A helical minibinder against a Stenotrophomonas DUF4375 protein

The starting design was an 86-residue helical minibinder set against a DUF4375 domain-containing protein from Stenotrophomonas, possibly a single domain of it. All structures and binding outcomes here were computed, with no experimental measurement behind them.

Target sequence: MQDQRYFAINALINDVYRGGLDAYFQNSAGGYIAEALAGLGEMQQLDVRDIVLAAQQLLFGNEAMEDHHAQRRLQIYRADGYLDDEVETALDALDGRFYALVDDGQLEELLKAYAERHRLYAAF

Starting design: MIFSKEVVFYVAERIFEILREYMRAASRSGASRDERREIYKEVLKAILEDLLKRDDEEAKELSEELKEILDEDANEFFEYLMRLLE

Predicted complex (target, then binder):
């Protein structure tokens, strides 16, 4: 449970740096959003959590997220492979807020402390 | 193949820590989304190739499986890794 939360948040950070919040939701890591949100809540990272929730609402609206990443791509992007212009603009703002909260490395330090506190590392 | 959770955690930690460093650096340097996607794939492949050189047979076997999954469909990679941690 805690190890999945730990890696779900690590994957969230990596995917948003890789291609923004839409990349996260269209990748396999997006299927572990429940674990990521639970871990962010547990670590009191509510601003980051709220940005992820806002992106989810923006991309999926009233539709339930499909379990498989290939189906989520169909929910997110038009047939030409692009986002709607208004969605893209709003998403770019959320990406910027995400980077502003994560770039100083504080969340990463909290993740390391979380792993140590829960003994997620084993001796090799 | 059955992998110990210790090895799975070790391999996953190496992958995500290294990928994050490169992705943040690429983002801060102003790399485009397309450039960041290419860097991600190249770095991940390099991490797995480095893990294949390790003296730990279990870590090498896991890295081989992850590399095969990555070659077939990069989006299946993370889901496989997370299932090993269940």

Binder helix 1 ran along the target, with Phe9 against target Tyr6, Phe7, Leu120 and Tyr121, and Arg20 and Arg24 paired with target Glu108. Helix 2 lay by target Arg18, its Arg33 reaching target Asp22 and Asp95. Helix 4 placed Phe78 and Met82 against target Tyr32. This design served as the first lead.

Trial 1. Mutating Val7 to Ile, Met23 to Ala and Arg28 to Ala sent predicted binding sharply down. Ala23 still touched target Tyr17 but no longer reached Arg18, while Ala28 lost the arginine's packing and hydrogen bond to the backbone of target Asp103. Ile7 made no lasting contact. Shortening two long side chains probably left this end of helix 1 poorly supported, and the starting design remained the lead.

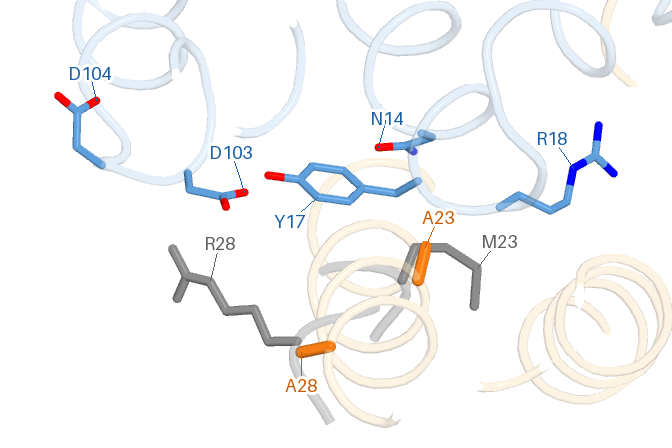
Met23 to Ala and Arg28 to Ala near target Tyr17, Arg18 and Asp103, with old side chains gray, new ones orange and target residues blue. Dashes in these pictures mark polar contacts in a single prediction; the text follows the consensus of the predictions, so the two can differ.

Trial 2. The variant with Met82 to Ile and Glu86 to His was predicted to bind far more weakly than the current lead. In helix 4, Ile82 kept target Tyr32 but exchanged Gln4 for Phe7, and the terminal His86 hydrogen-bonded to target Gln4. Binder helix 1 meanwhile lost contacts with target Tyr6, Ala11 and Ala122. A branched side chain replacing flexible methionine may have shifted the fit.

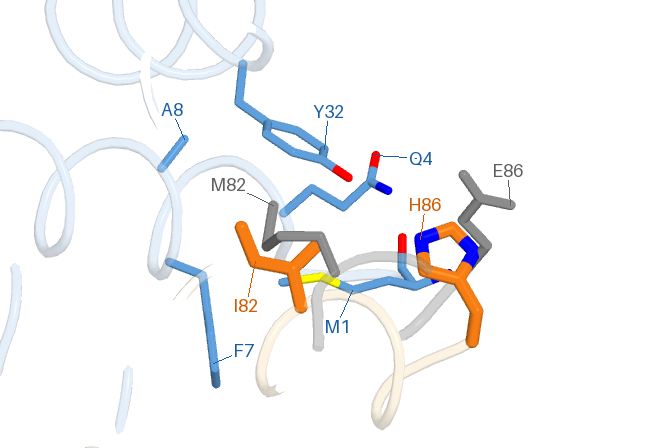
Met82 to Ile and Glu86 to His near target Gln4, Phe7 and Tyr32.

Trial 3. The sequence containing Phe16 to Val and Arg28 to His bound more tightly in the model. Val16 gave up target Ala11 but retained Phe7, Asn10 and a backbone hydrogen bond to Asn14. His28 hydrogen-bonded to target Asp103 itself, where arginine had bonded to its backbone. Binder Arg20 gained hydrogen bonds to target Asn14 and the Asn10 backbone, perhaps because the smaller valine let helix 1 settle. Both mutations were carried forward in the new lead.

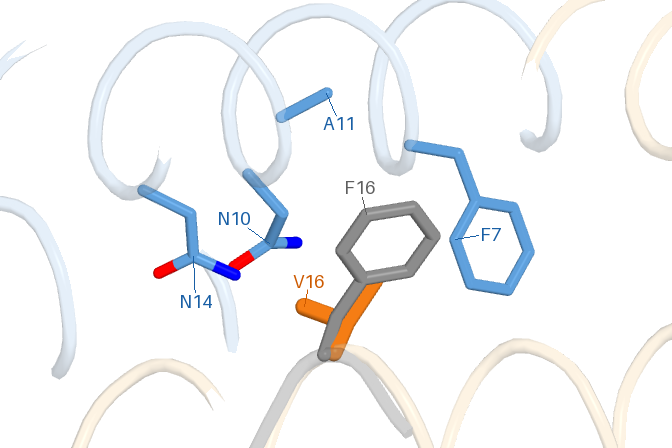
Phe16 to Val near target Phe7, Asn10, Ala11 and Asn14.

Trial 4. Against the current lead, Leu19 to Ile, Arg24 to His and Glu76 to Leu were predicted to give a poorer binder. His24 stayed on target Tyr17 but, being shorter and mostly uncharged, lost the salt bridge to target Glu108. Leu76 in helix 4 could not replace glutamate's hydrogen bond to target His68. These polar losses probably outweighed the new packing of Ile19 on target Asn14.

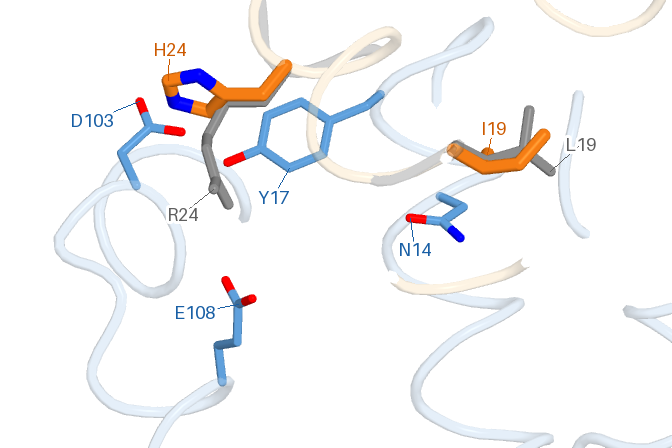
Arg24 to His and Leu19 to Ile near target Asn14, Tyr17 and Glu108.

Trial 5. With Phe9 to Met, Arg36 to Tyr and Glu79 to Gln, predicted recognition of the target was far poorer. No reliable binding arrangement emerged, so the new contacts were unknown. In the lead, Phe9 lay among the target's aromatic residues, Arg36 hydrogen-bonded to the target Tyr17 backbone, and Glu79 only grazed the surface. The first two had more to lose, but their effects could not be separated.

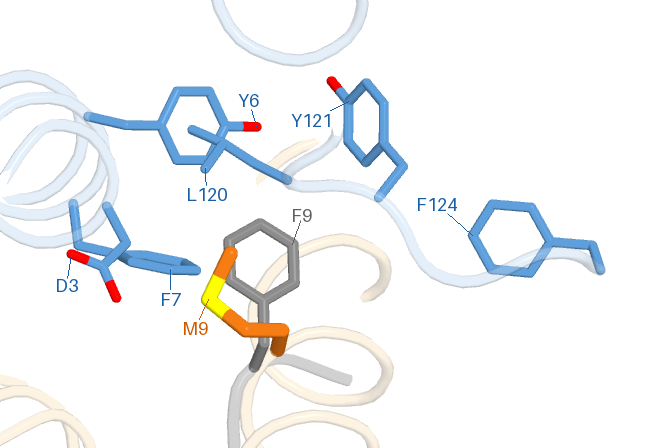
Phe9 to Met near target Tyr6, Phe7, Leu120 and Tyr121.

Trial 6. Mutating Val7 to Ala, Tyr10 to Phe and Ile18 to Ala lowered predicted binding. None of these helix 1 residues had held a lasting target contact in the current lead. Phe10 now rested on target Phe124, while binder Met82 lost a backbone hydrogen bond to target Gln4. The contacts explained little, although the alanines may have loosened the binder's own packing.

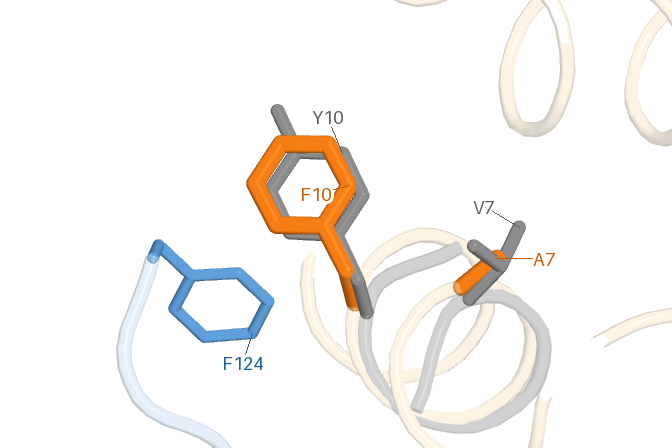
Tyr10 to Phe and Val7 to Ala near target Phe124.

Trial 7. For the variant with Glu13 to Lys and Arg20 to Gly, computed binding was weaker than that of the current lead. Lys13 lost a hydrogen bond to target Tyr6 but added packing on Tyr121. Gly20 gave up arginine's hydrogen bonds to target Asn10 and Asn14, packing on Ile13 and Tyr17, and salt bridge to Glu108. Glycine also tends to destabilize helices, making position 20 the likelier cause.

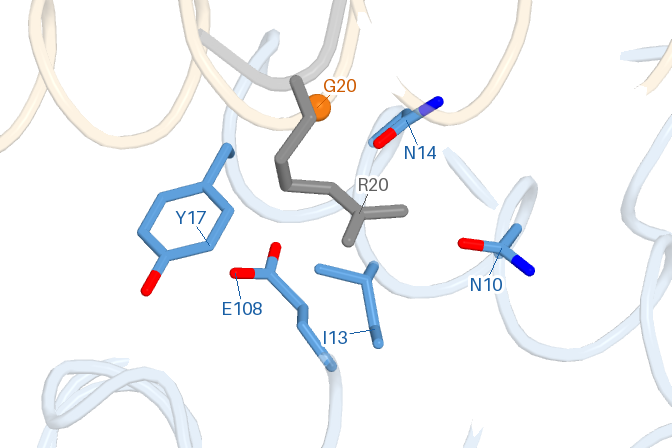
Arg20 to Gly near target Asn10, Ile13, Asn14, Tyr17 and Glu108.

Trial 8. The sequence containing Ala12 to Gly, Glu13 to Lys and Arg37 to Asp was predicted to bind more tightly. Gly12 only brushed target Phe7, and Lys13 lay on target Tyr121 where glutamate had met Tyr6 and Phe7. In helix 2, Asp37 formed a salt bridge with target Arg18, replacing a like-charged arginine that had scarcely touched it. This charge reversal was a plausible source of the gain. All three mutations entered the new lead, and the presence of Lys13 further implicated Gly20 in trial 7.

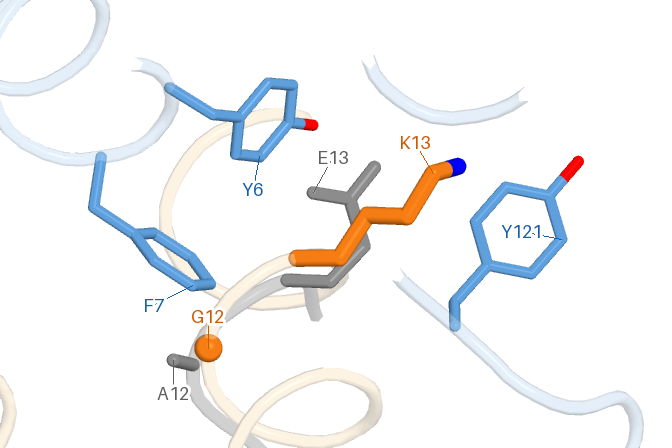
Glu13 to Lys and Ala12 to Gly near target Tyr6, Phe7 and Tyr121.

Trial 9. Against the current lead, Val7 to Met, Phe9 to Thr and Phe77 to Leu left predicted binding about unchanged, and were not adopted. Met7 kept target Phe124, and position 77 still only skimmed target Ser28. Thr9 retained just Leu120 from the broad target patch that phenylalanine had covered. A new hydrogen bond from binder Asn75 to target Arg18 may have compensated, but the large ring was evidently dispensable in this combination.

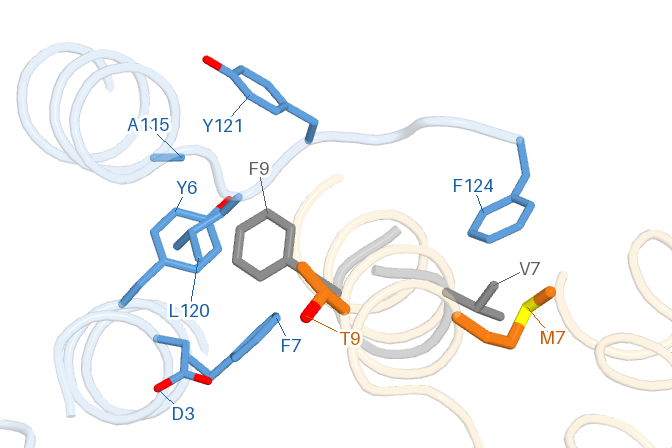
Phe9 to Thr and Val7 to Met near target Tyr6, Phe7, Leu120 and Phe124.

Trial 10. With Lys5 to Arg and Tyr10 to Phe, predicted recognition roughly equaled that of the current lead, which was kept. Near the start of helix 1, Arg5 gained a salt bridge to target Asp3, while binder Lys13 lost target Tyr121. Phe10 lay on target Phe124 as tyrosine had, suggesting that the hydroxyl mattered little and that the alanines accounted for trial 6.

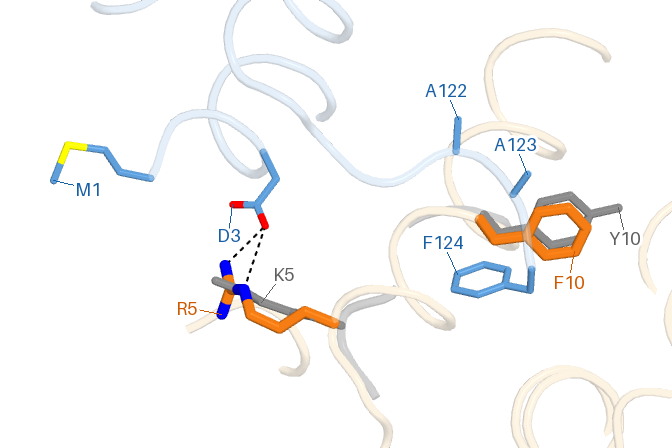
Tyr10 to Phe and Lys5 to Arg near target Asp3 and Phe124.

Trial 11. On mutating Tyr10 to Val, Arg33 to Lys and Glu79 to Asp, predicted binding held about level, so the lead stayed. Val10 still reached target Phe124. Lys33 preserved the hydrogen bond to the target Gly19 backbone and the salt bridge to Asp22, but lost Asp95. Asp79 added a hydrogen bond and packing with target Tyr32, possibly offsetting that loss.

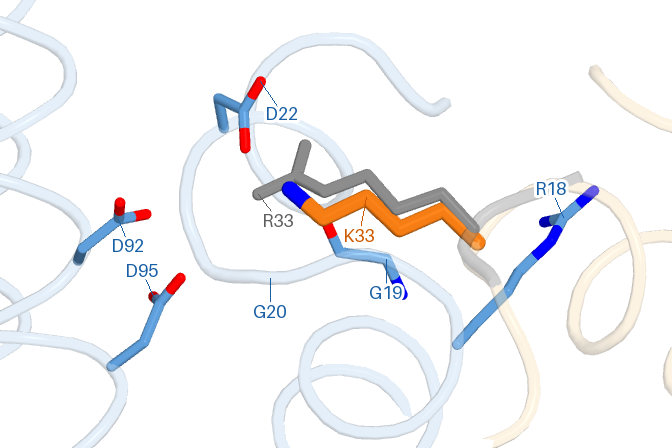
Arg33 to Lys near target Gly19, Asp22 and Asp95.

Trial 12. The variant with Phe9 to Ala and Lys13 to Tyr was computed to bind much more weakly than the current lead. Ala9 hardly reached the target's aromatic patch, while Tyr13 lay against target Tyr6 and Tyr121. Binder Val16 and Arg20 each lost a hydrogen bond to target Asn14, although Arg20 gained one through its backbone. Since threonine had been tolerated at position 9, losing the ring was an incomplete explanation. Alanine may have been too small, or Tyr13 may have displaced the helix.

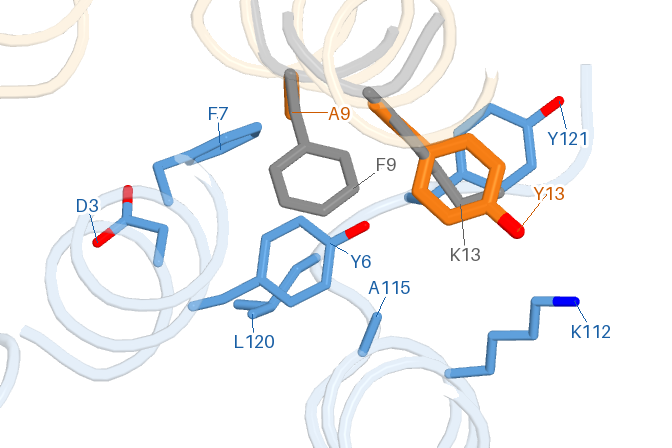
Phe9 to Ala and Lys13 to Tyr near target Tyr6, Phe7, Leu120 and Tyr121.

Trial 13. The sequence containing Glu6 to Ile, Tyr40 to Arg and Leu85 to Trp was predicted to bind far more loosely. It could not be placed on the target with confidence. In the lead, Glu6 touched target Ala122, Tyr40 lay on target Arg18, and Leu85 met target Asp3 and Phe7. Charge repulsion from Arg40 and crowding by Trp85 were both possible causes.

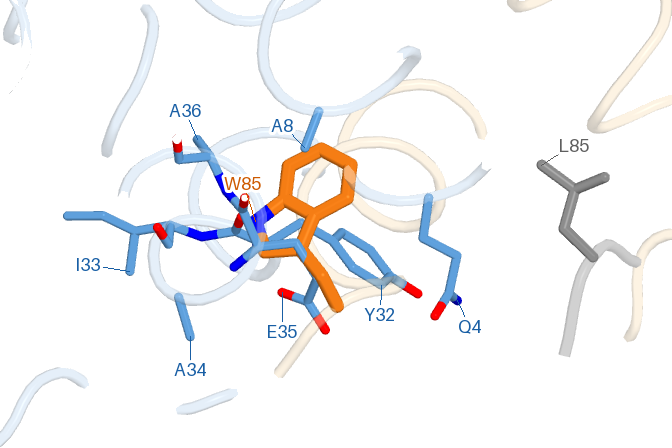
Leu85 to Trp near target Gln4, Ala8 and Tyr32, with the variant laid onto the earlier design's pose.

Trial 14. Against the current lead, His28 to Asn, Asp37 to Trp and Phe78 to Leu were predicted to make a poorer binder. Asn28 lost the hydrogen bond to target Asp103, and Trp37 replaced the salt bridge to target Arg18 with packing alone. Leu78 kept target Ala11 and Ala29 but fell short of Phe7 and Tyr32. Any of these losses could have contributed.

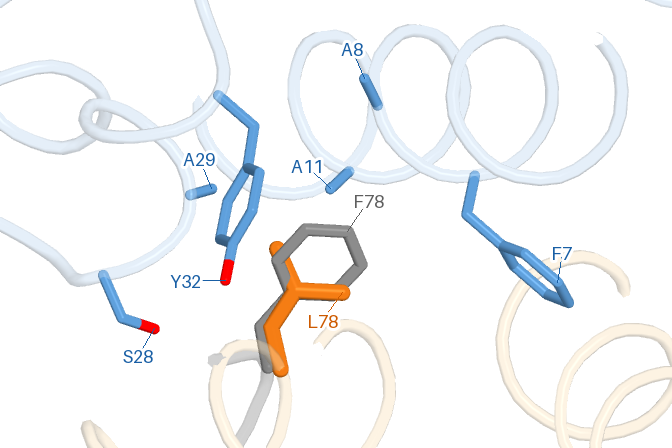
Phe78 to Leu near target Phe7, Ala11, Ala29 and Tyr32.

Trial 15. With Ser27 to Glu and Asp37 to Tyr, predicted recognition was much poorer than in the current lead. The model gave no dependable complex. Ser27 in helix 1 had rested on target Tyr17, and a larger, negative residue there may have been crowded or repelled by nearby target Asp103. Tyr37 also removed the charge that had paired with target Arg18.

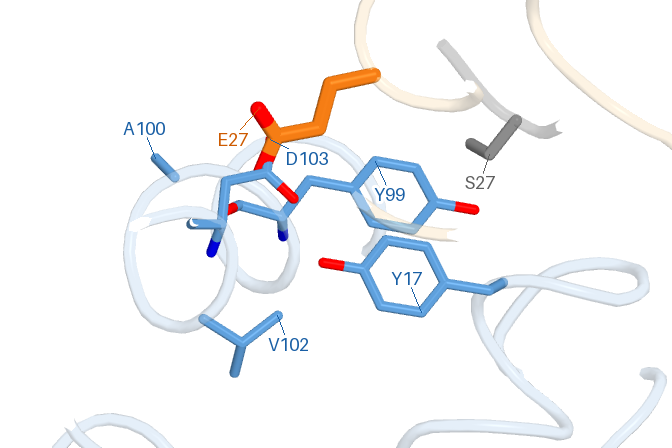
Ser27 to Glu near target Tyr17, Tyr99 and Asp103, with the variant laid onto the earlier design's pose.

Trial 16. Mutating Arg33 to Thr and Glu86 to Asn left predicted binding about where it was, and the lead was retained. Thr33 lost the salt bridges to target Asp22 and Asp95 and the hydrogen bond to Gly19. Asn86 stayed marginal, while binder Glu79 gained a hydrogen bond to target Tyr32. The Arg33 network apparently contributed little, perhaps because water competes for exposed charges.

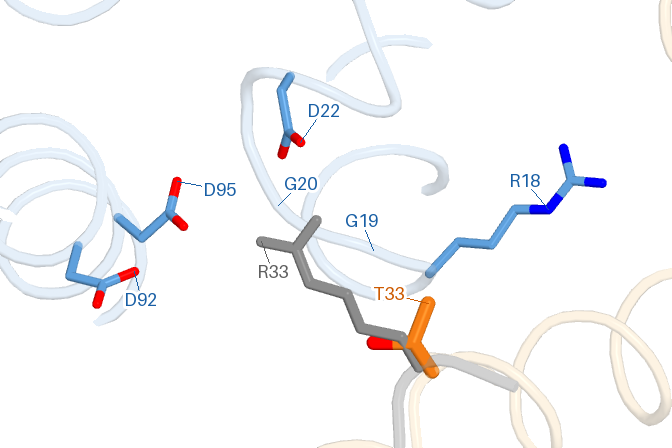
Arg33 to Thr near target Gly19, Asp22 and Asp95.

Trial 17. For the variant with Glu6 to Leu and Phe78 to Leu, computed binding was on par with the current lead, which stayed. Leu6 added packing on target Tyr121 and a main-chain hydrogen bond with target Ala122. Leu78 again lost target Phe7 and Tyr32. Either Leu6 compensated, or the decline in trial 14 arose mainly at positions 28 and 37.

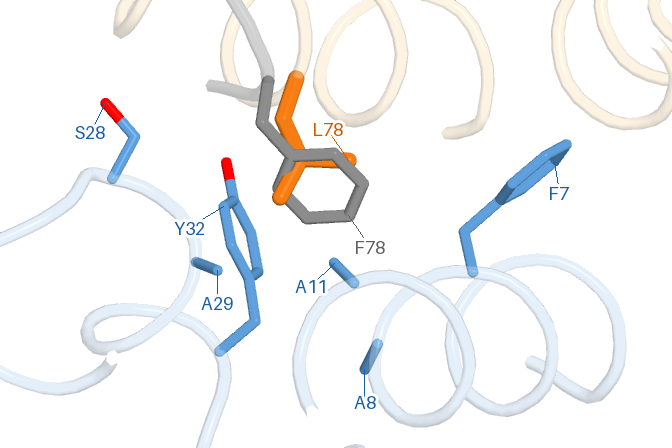
Phe78 to Leu near target Phe7, Ala11, Ala29 and Tyr32.

Trial 18. The sequence containing Lys13 to Arg, Arg36 to Lys and Asp56 to Ser bound more loosely in the model. Arg13 lay on target Tyr6 instead of Tyr121, and Ser56, in a binder loop, lost aspartate's contact with target Phe124. Lys36 preserved both the hydrogen bond to the target Tyr17 backbone and packing on Arg18. These modest changes did not single out a cause.

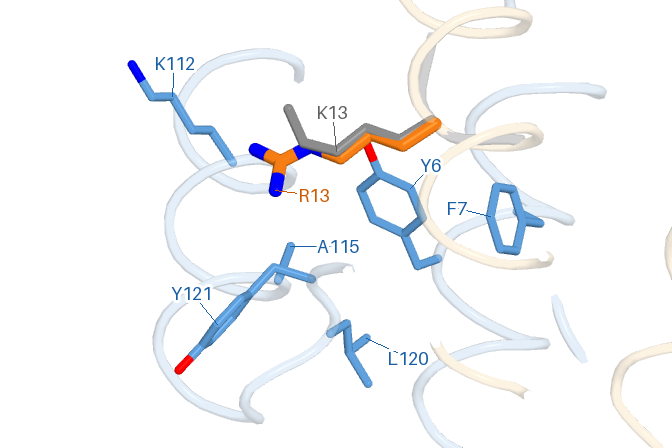
Lys13 to Arg near target Tyr6, Phe7 and Tyr121.

The best design overall came from trial 8. It carried Ala12 to Gly, Glu13 to Lys, Phe16 to Val, Arg28 to His and Arg37 to Asp, had a confidently modelled interface, and was predicted to bind better than the starting design.

Final design: MIFSKEVVFYVGKRIVEILREYMRAASHSGASRDERDEIYKEVLKAILEDLLKRDDEEAKELSEELKEILDEDANEFFEYLMRLLE

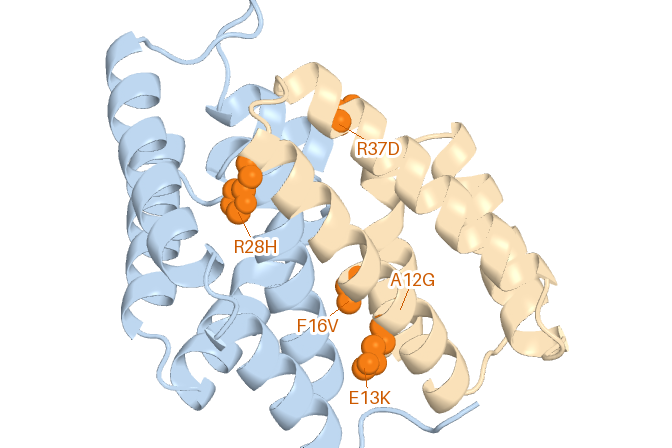
The final complex, with the target pale blue, the binder pale orange and side chains differing from the start as orange spheres.

Because mutations were always combined, preferences at single positions remained inferences. The predictions favored a polar core on binder helix 1: arginines at 20 and 24 for target Glu108, the former also bonding to target Asn10 and Asn14, compact Val16 nearby, and His28 donating a hydrogen bond to target Asp103. Around target Tyr17 and Arg18, they favored acidic Asp37, with Met23, small Ser27, Arg36 and Tyr40 retained. Binder Phe9, Phe78, Met82 and Leu85 supplied nonpolar cover around target Phe7 and Tyr32, although smaller residues at 9 and 78 were tolerated in some combinations. Binder positions 10 and 33 were permissive.

The predictions argued against stripping positions 20, 23 or 28 to glycine or alanine, pairing Ala9 with Tyr13, replacing Asp37 with an aromatic residue, or placing positive charge at 37 or 40 beside target Arg18.